# Varying a minibinder against a STAS/SEC14 domain protein

The starting design is a 75-residue minibinder that rests its β-sheet against loops and helices of a STAS/SEC14 domain-containing protein from Alteromonadales. All structures and binding outcomes here are computed, and none has been measured.

Target sequence: MTPHQFPSHGKLQLSISEGLLIIEGEGPANIEMIMEYQARVQSYRELLKEKPWGSLVLLKGIPLLPIEAKQAMITTIRHATTLNLVATAVVIADPHYATTVESFWTSIYENTELPYAFFTNIDEAKQWLHHQISQSERNGTNVY

Starting binder: MREPIDLKIPASASTPSEVARELERNGYEVKQKPNYLLARHRRTGRLLVIMPYFGEFRFYELYPNGELVPVPVRQ

Folding the sequences together gives this model.
């Protein structure tokens, strides 16, 4: 049984739409939130894995991890690429910490070999992701 | 930089509100969020994030590059 001194998490919502895994997160991750993400995301990745798919990450507040959790996050994202994840778009809504949040997530994604990009607009992020998926489907068809 | 300021939080501070009050006594302006505290030192600008960890609070300094690095706490 886990003691509850704080609420276990801010907000963590997962959904699938149009070949995208949509991840909505707010605030820094504590251990409970990281464990919840890892447990919940597995079934979504299994549903999407048969075709190239993208991840749309909607971030609010200060969605950072403790330094000791960075490698675990890198590892789980790399695993998703073996399940046909082809790109991640990160939407950062809060301008106050946007540079810090972007810098942190860059340090994660650049170690995954996954194409990634940052946006302030959800529709632009979706358009970019659909382009990445389309490119992957063409490249996969033409690979010798 | 955190050099001139030791962080002293009594062991009796066991709720988010109690920790926030102690941080204010240490010169921090504190925003209490649903699952963490964000504190900025009024004089130095040092930025802290405080999160729960198995019945305790973990104190991290937030650097401009987004790293959350553990901070020692004195009682």

Binder Tyr36, Val49 and Met51 gather around target Pro28. Binder Leu68 lies along target Leu64, Leu65 and Pro66 and pairs its backbone with target Ile67. To one side, binder Pro52, Tyr53 and Phe54 cover target Phe6 and Ile31, while the binder turn at Pro64 and Asn65 hydrogen-bonds to target Thr100 and Ser103.

Each variant is built on the current lead, initially this design, and its changes carry forward only if it ranks higher.

## 1. N35T

Binder loop residue Asn35 grazes target Phe6, His9 and Met33. N35T has a neutral influence on predicted binding. Threonine only brushes target His9 and Gly10, so one marginal polar contact apparently replaces another.

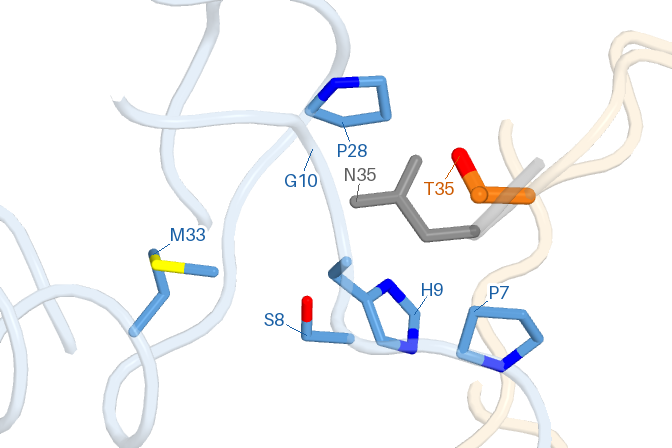
N35T near target His9 and Gly10, with the old side chain gray, the new one orange and target residues blue. The close-ups each come from a single predicted structure, whose polar contacts are dashed; the description keeps to bonds found in a majority of the models.

## 2. P64S

Binder Pro64, in the turn, hydrogen-bonds to target Thr100 through its backbone. P64S is predicted to be indistinguishable from the current lead. Serine keeps that bond, which suggests the ring is dispensable.

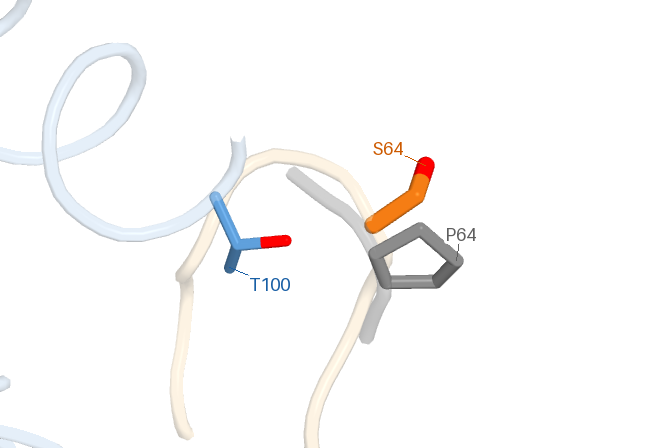
P64S beside target Thr100.

## 3. P52A

Pro52, in the binder's third strand, rests against target Phe6. It would seem that P52A leaves predicted affinity higher, and this variant becomes the current lead.

Alanine keeps that contact and adds a backbone hydrogen bond to target Asn30. Binder Leu37 now reaches target Phe6, and binder Tyr53 meets target Asn30 and Glu32. Proline restricts the backbone and has no amide hydrogen, so removing it plausibly lets the strand settle and bond.

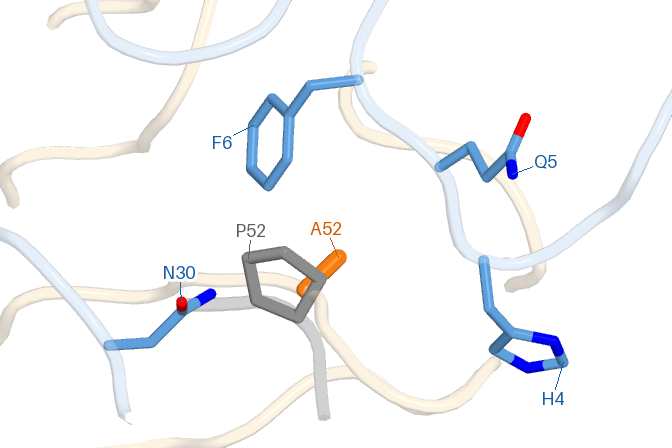
P52A with target Phe6 and Asn30.

## 4. F54K

Binder loop residue Phe54 leans on target Glu32 and bonds to it through the backbone. The F54K change does not alter computed affinity. Despite the nearby acid, lysine finds no lasting partner, and binder Tyr53 loses its hydrogen bond to target Glu68. These contacts seem to contribute little.

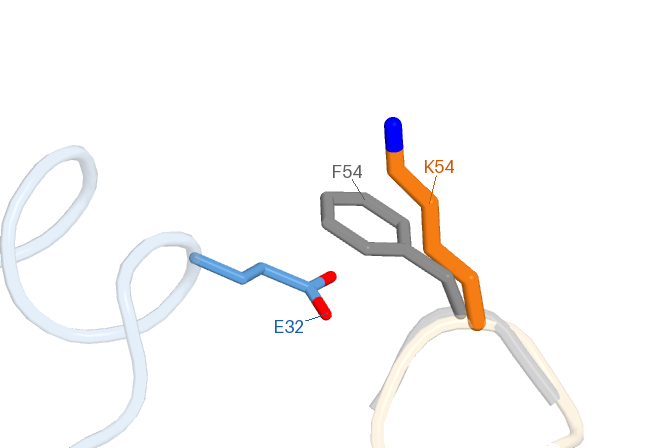
F54K beside target Glu32.

## 5. G66S

Gly66, in the binder's fifth strand, sits just within reach of target Leu64, Thr100 and Phe104. With G66S, the model expects a far poorer binder than the current lead.

Serine bonds to the backbone of target Thr100 and presses against target Phe104, but binder Ala52 loses its bond to target Asn30. A side chain here may wedge the surfaces apart or strain a backbone shape suited to glycine.

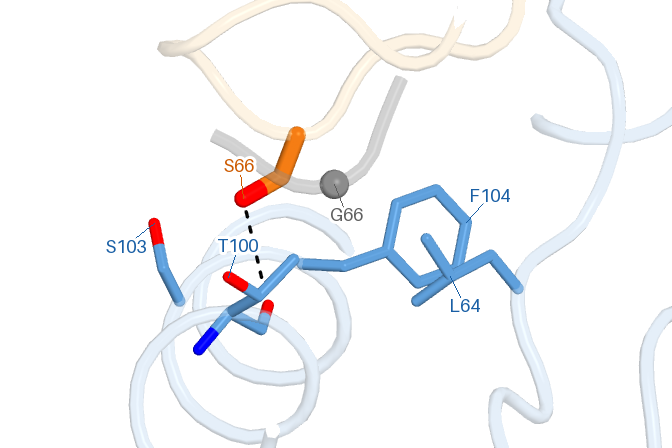
G66S among target Leu64, Thr100, Ser103 and Phe104.

## 6. L68I

Leu68, also in the binder's fifth strand, spans target Leu64, Leu65 and Pro66. L68I disfavors binding in the model. Isoleucine retains the backbone pairing with target Ile67 but loses target Pro66, and the salt bridge from binder Glu67 to target Lys70 disappears. Branching closer to the backbone probably fits this loop less well.

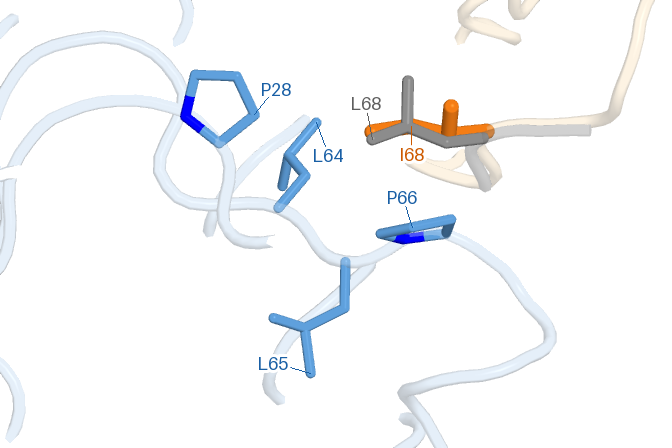
L68I with target Pro28, Leu64, Leu65 and Pro66.

## 7. P34V + Y63S + L68M

Binder loop residue Pro34 pairs its backbone with target Ser8, fourth-strand Tyr63 skims target Thr100, and Leu68 covers target Leu64 through Pro66. P34V + Y63S + L68M gets flagged as probably looser than the current lead in the prediction.

Methionine keeps leucine's contacts and adds target Pro28, and binder Ser63 stays peripheral. Valine loses the bond to target Ser8. That loss may matter, but the three effects cannot be separated.

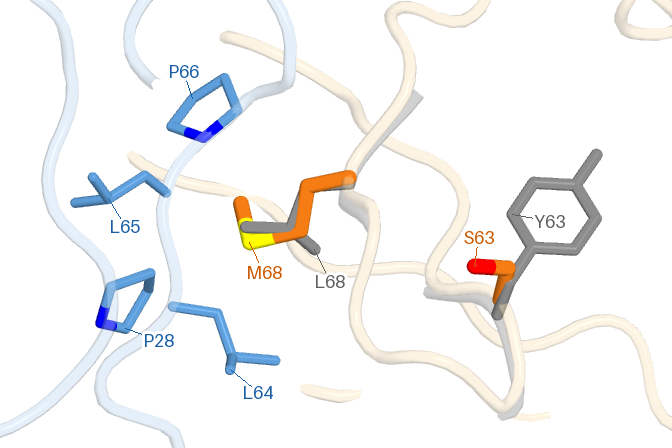
L68M and Y63S with target Pro28, Leu64, Leu65 and Pro66.

## 8. L38R

Leu38, in the binder's second strand, now lightly contacts target Ile62 and Tyr97. L38R appears to leave computed affinity lower. Arginine engages both more fully and hydrogen-bonds to the tyrosine, so the contacts alone do not explain the drop. Partly burying a charge could be the cost.

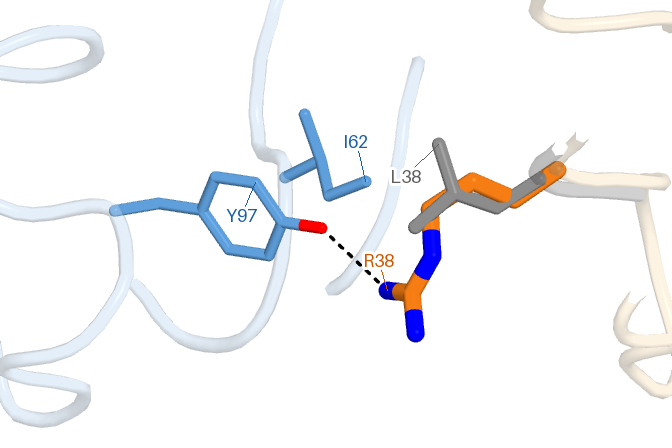
L38R beside target Ile62 and Tyr97.

## 9. G55T

Binder loop residue Gly55 makes glancing contact with target His4. The G55T change leaves modelled affinity unaltered. Threonine has no stable partner and the binder shifts, gaining contacts at target His9 and Ile62 while shedding others at Phe6 and Ile62. These may roughly cancel.

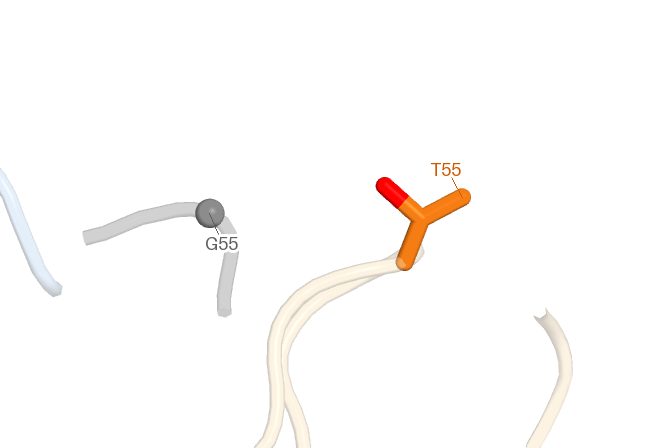
G55T, with the old binder laid onto the new pose and no target residue close enough to draw.

## 10. Y53S

Tyr53, in the binder's third strand, lies against target Asn30 and Glu32 and hydrogen-bonds to target Glu68. Y53S gives a far better predicted binder and becomes the current lead.

Serine merely skirts target Asn30, Ile31 and Glu32, so added contact cannot account for the gain. Perhaps the large ring crowds this mostly polar patch.

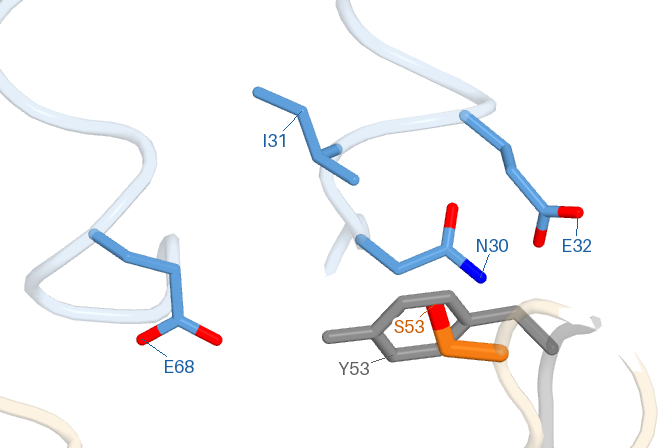
Y53S with target Asn30, Ile31, Glu32 and Glu68.

## 11. V49E

Val49, in the same binder strand, sits against target Pro28. V49E strongly disfavors predicted binding. Glutamate still reaches the proline, but it likely pays heavily to shed water from its carboxylate in a nonpolar spot.

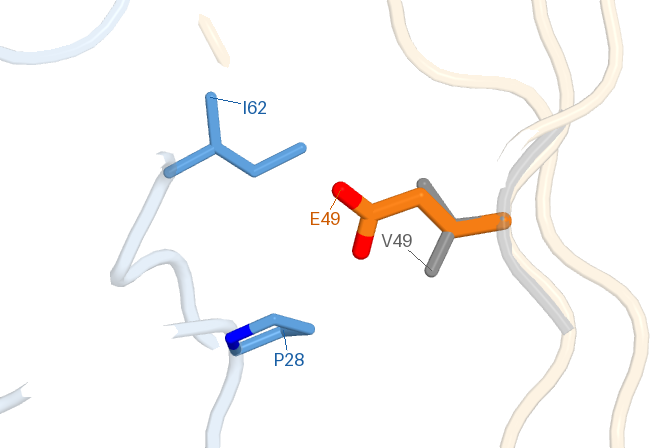
V49E beside target Pro28 and Ile62.

## 12. F57I + L62A + L68M

In the binder's fourth strand, Phe57 contacts target His4 and Phe6, and Leu62 contacts target Leu64. Binder Leu68 covers target Leu64 through Pro66. The prediction flags F57I + L62A + L68M as probably looser than the current lead.

Isoleucine keeps its partners, alanine nearly loses target Leu64, and methionine again adds target Pro28. The bond to target Ser8 and the salt bridge to target Lys70 both go. Both variants containing L68M rank lower, but neither isolates it.

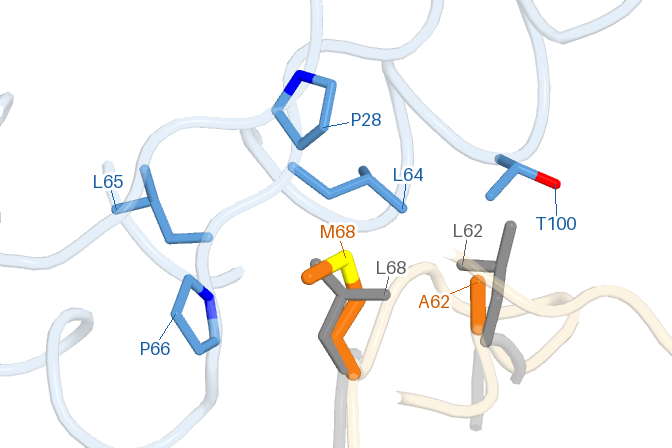
L68M and L62A with target Pro28, Leu64, Leu65 and Pro66.

## 13. G66Q

Binder Gly66 still lies at the edge of target Leu64, Thr100 and Phe104. It would seem that G66Q leaves predicted affinity much lower. Glutamine makes only faint contact, and the backbone bonds from binder Pro64 to target Thr100 and binder Pro34 to target Ser8 vanish. Taken with G66S, this suggests the position has little tolerance for a side chain.

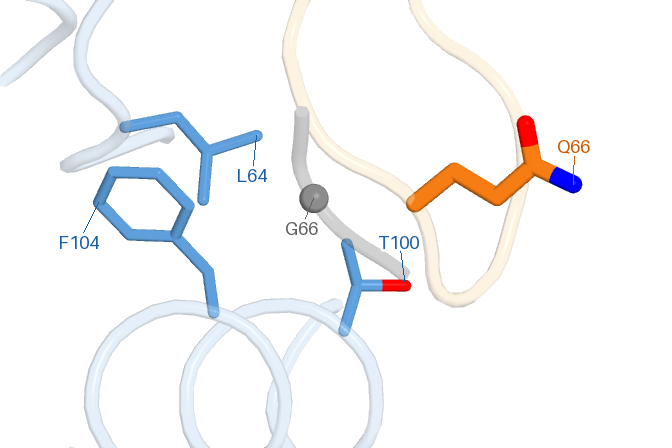
G66Q among target Leu64, Thr100 and Phe104.

## 14. F54D

Binder Phe54 now rests on target Ile31 and Glu32, with a backbone bond to the latter. The F54D change does not move expected affinity. Aspartate keeps the bond while placing a like charge near that glutamate. Tolerance of either charge suggests a largely solvent-exposed position.

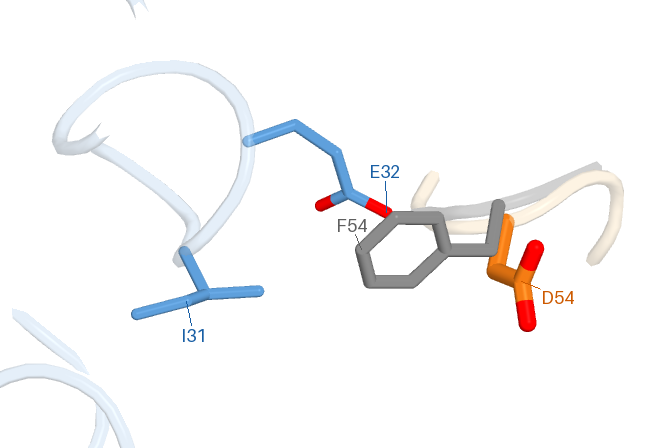
F54D beside target Ile31 and Glu32.

## 15. A52Y

Binder Ala52 touches target Phe6 and bonds to target Asn30. A52Y is predicted to make a poorer binder than the current lead. Tyrosine hardly engages the phenylalanine, the bond is lost and the binder shifts. The ring is probably too bulky to let the strand sit close.

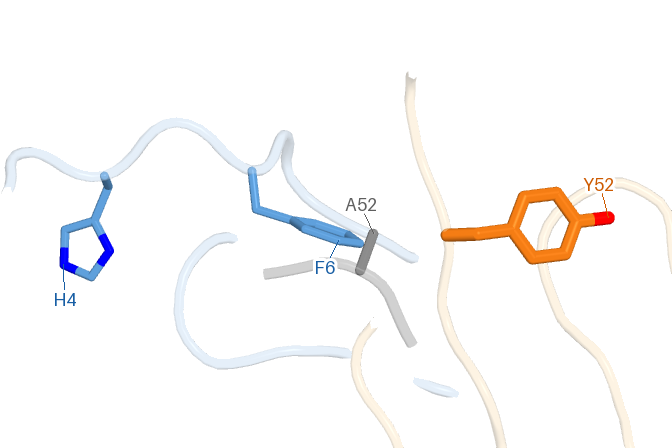
A52Y with target His4 and Phe6.

## 16. M1N + S14K + V49I

In the binder's loops, Met1 has no consistent target contact and Ser14 brushes target Pro3 and His4. Binder Val49 sits on target Pro28. M1N + S14K + V49I favors binding in the model, and all three changes enter the current lead.

Asparagine stays unengaged, lysine grazes target Gln5, and isoleucine keeps target Pro28. Binder Leu38 replaces Tyr36 against target Ile62, while binder Leu62 loses target Leu64. Fuller packing by isoleucine is plausible, but no single change can be credited.

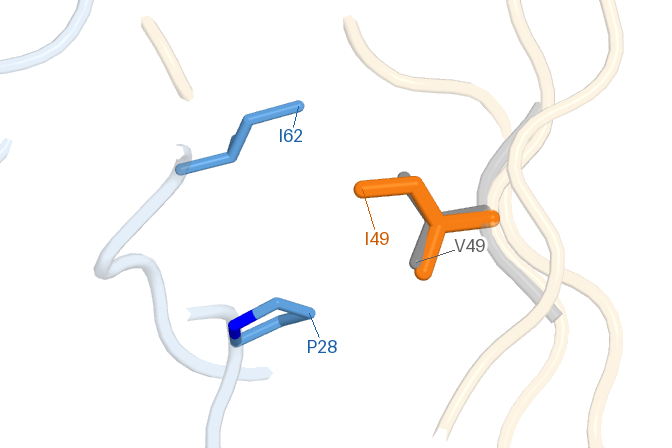
V49I beside target Pro28 and Ile62.

## 17. I49A

Binder Ile49 lies against target Pro28. I49A comes out as probably far looser than the current lead in the prediction. Alanine loses stable contact with the target, and new contacts from binder Lys14 to target Pro3 and His4 do not compensate. The short side chain likely leaves a cavity.

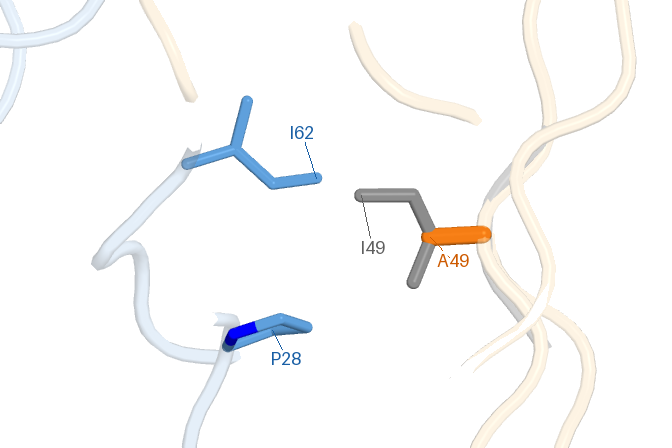
I49A beside target Pro28 and Ile62.

## What this target wants from a binder

The best design is variant 16, carrying M1N + S14K + V49I + P52A + Y53S. Its predicted binding ranks far above the start, and its interface is modelled with confidence.

Final binder: NREPIDLKIPASAKTPSEVARELERNGYEVKQKPNYLLARHRRTGRLLIIMASFGEFRFYELYPNGELVPVPVRQ

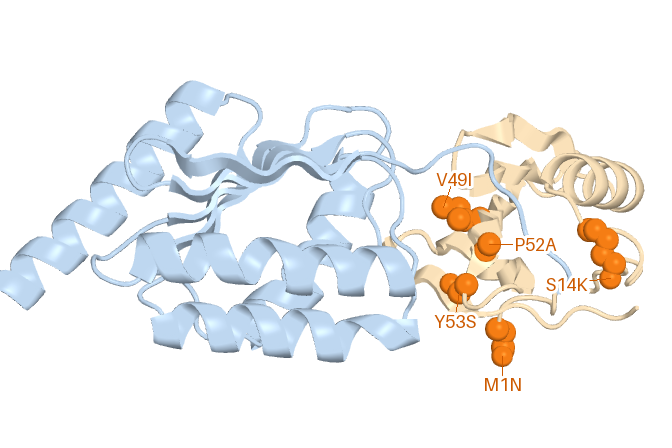
The final complex, with the target pale blue, the binder pale orange and side chains that differ from the start as orange spheres.

The predictions favor a nonpolar center over target Pro28 and the Leu64 to Pro66 loop. Binder position 49 does well with valine or isoleucine, alongside Tyr36 and Met51. Binder position 68 prefers leucine to isoleucine and pairs its backbone with target Ile67.

Near target Phe6 and Asn30, they favor small residues: alanine at binder position 52, whose backbone can hydrogen-bond, and serine at 53. Beside target Thr100 and Phe104, they strongly favor glycine at binder position 66. Binder loop positions 35, 54, 55 and 64 accept the changes tried.

The predictions argue against glutamate or alanine at binder position 49, arginine at 38, proline or tyrosine at 52, tyrosine at 53, and a side chain at 66. Extra contacts alone are a poor guide, since L38R adds them and ranks lower, while Y53S gives them up and ranks far higher.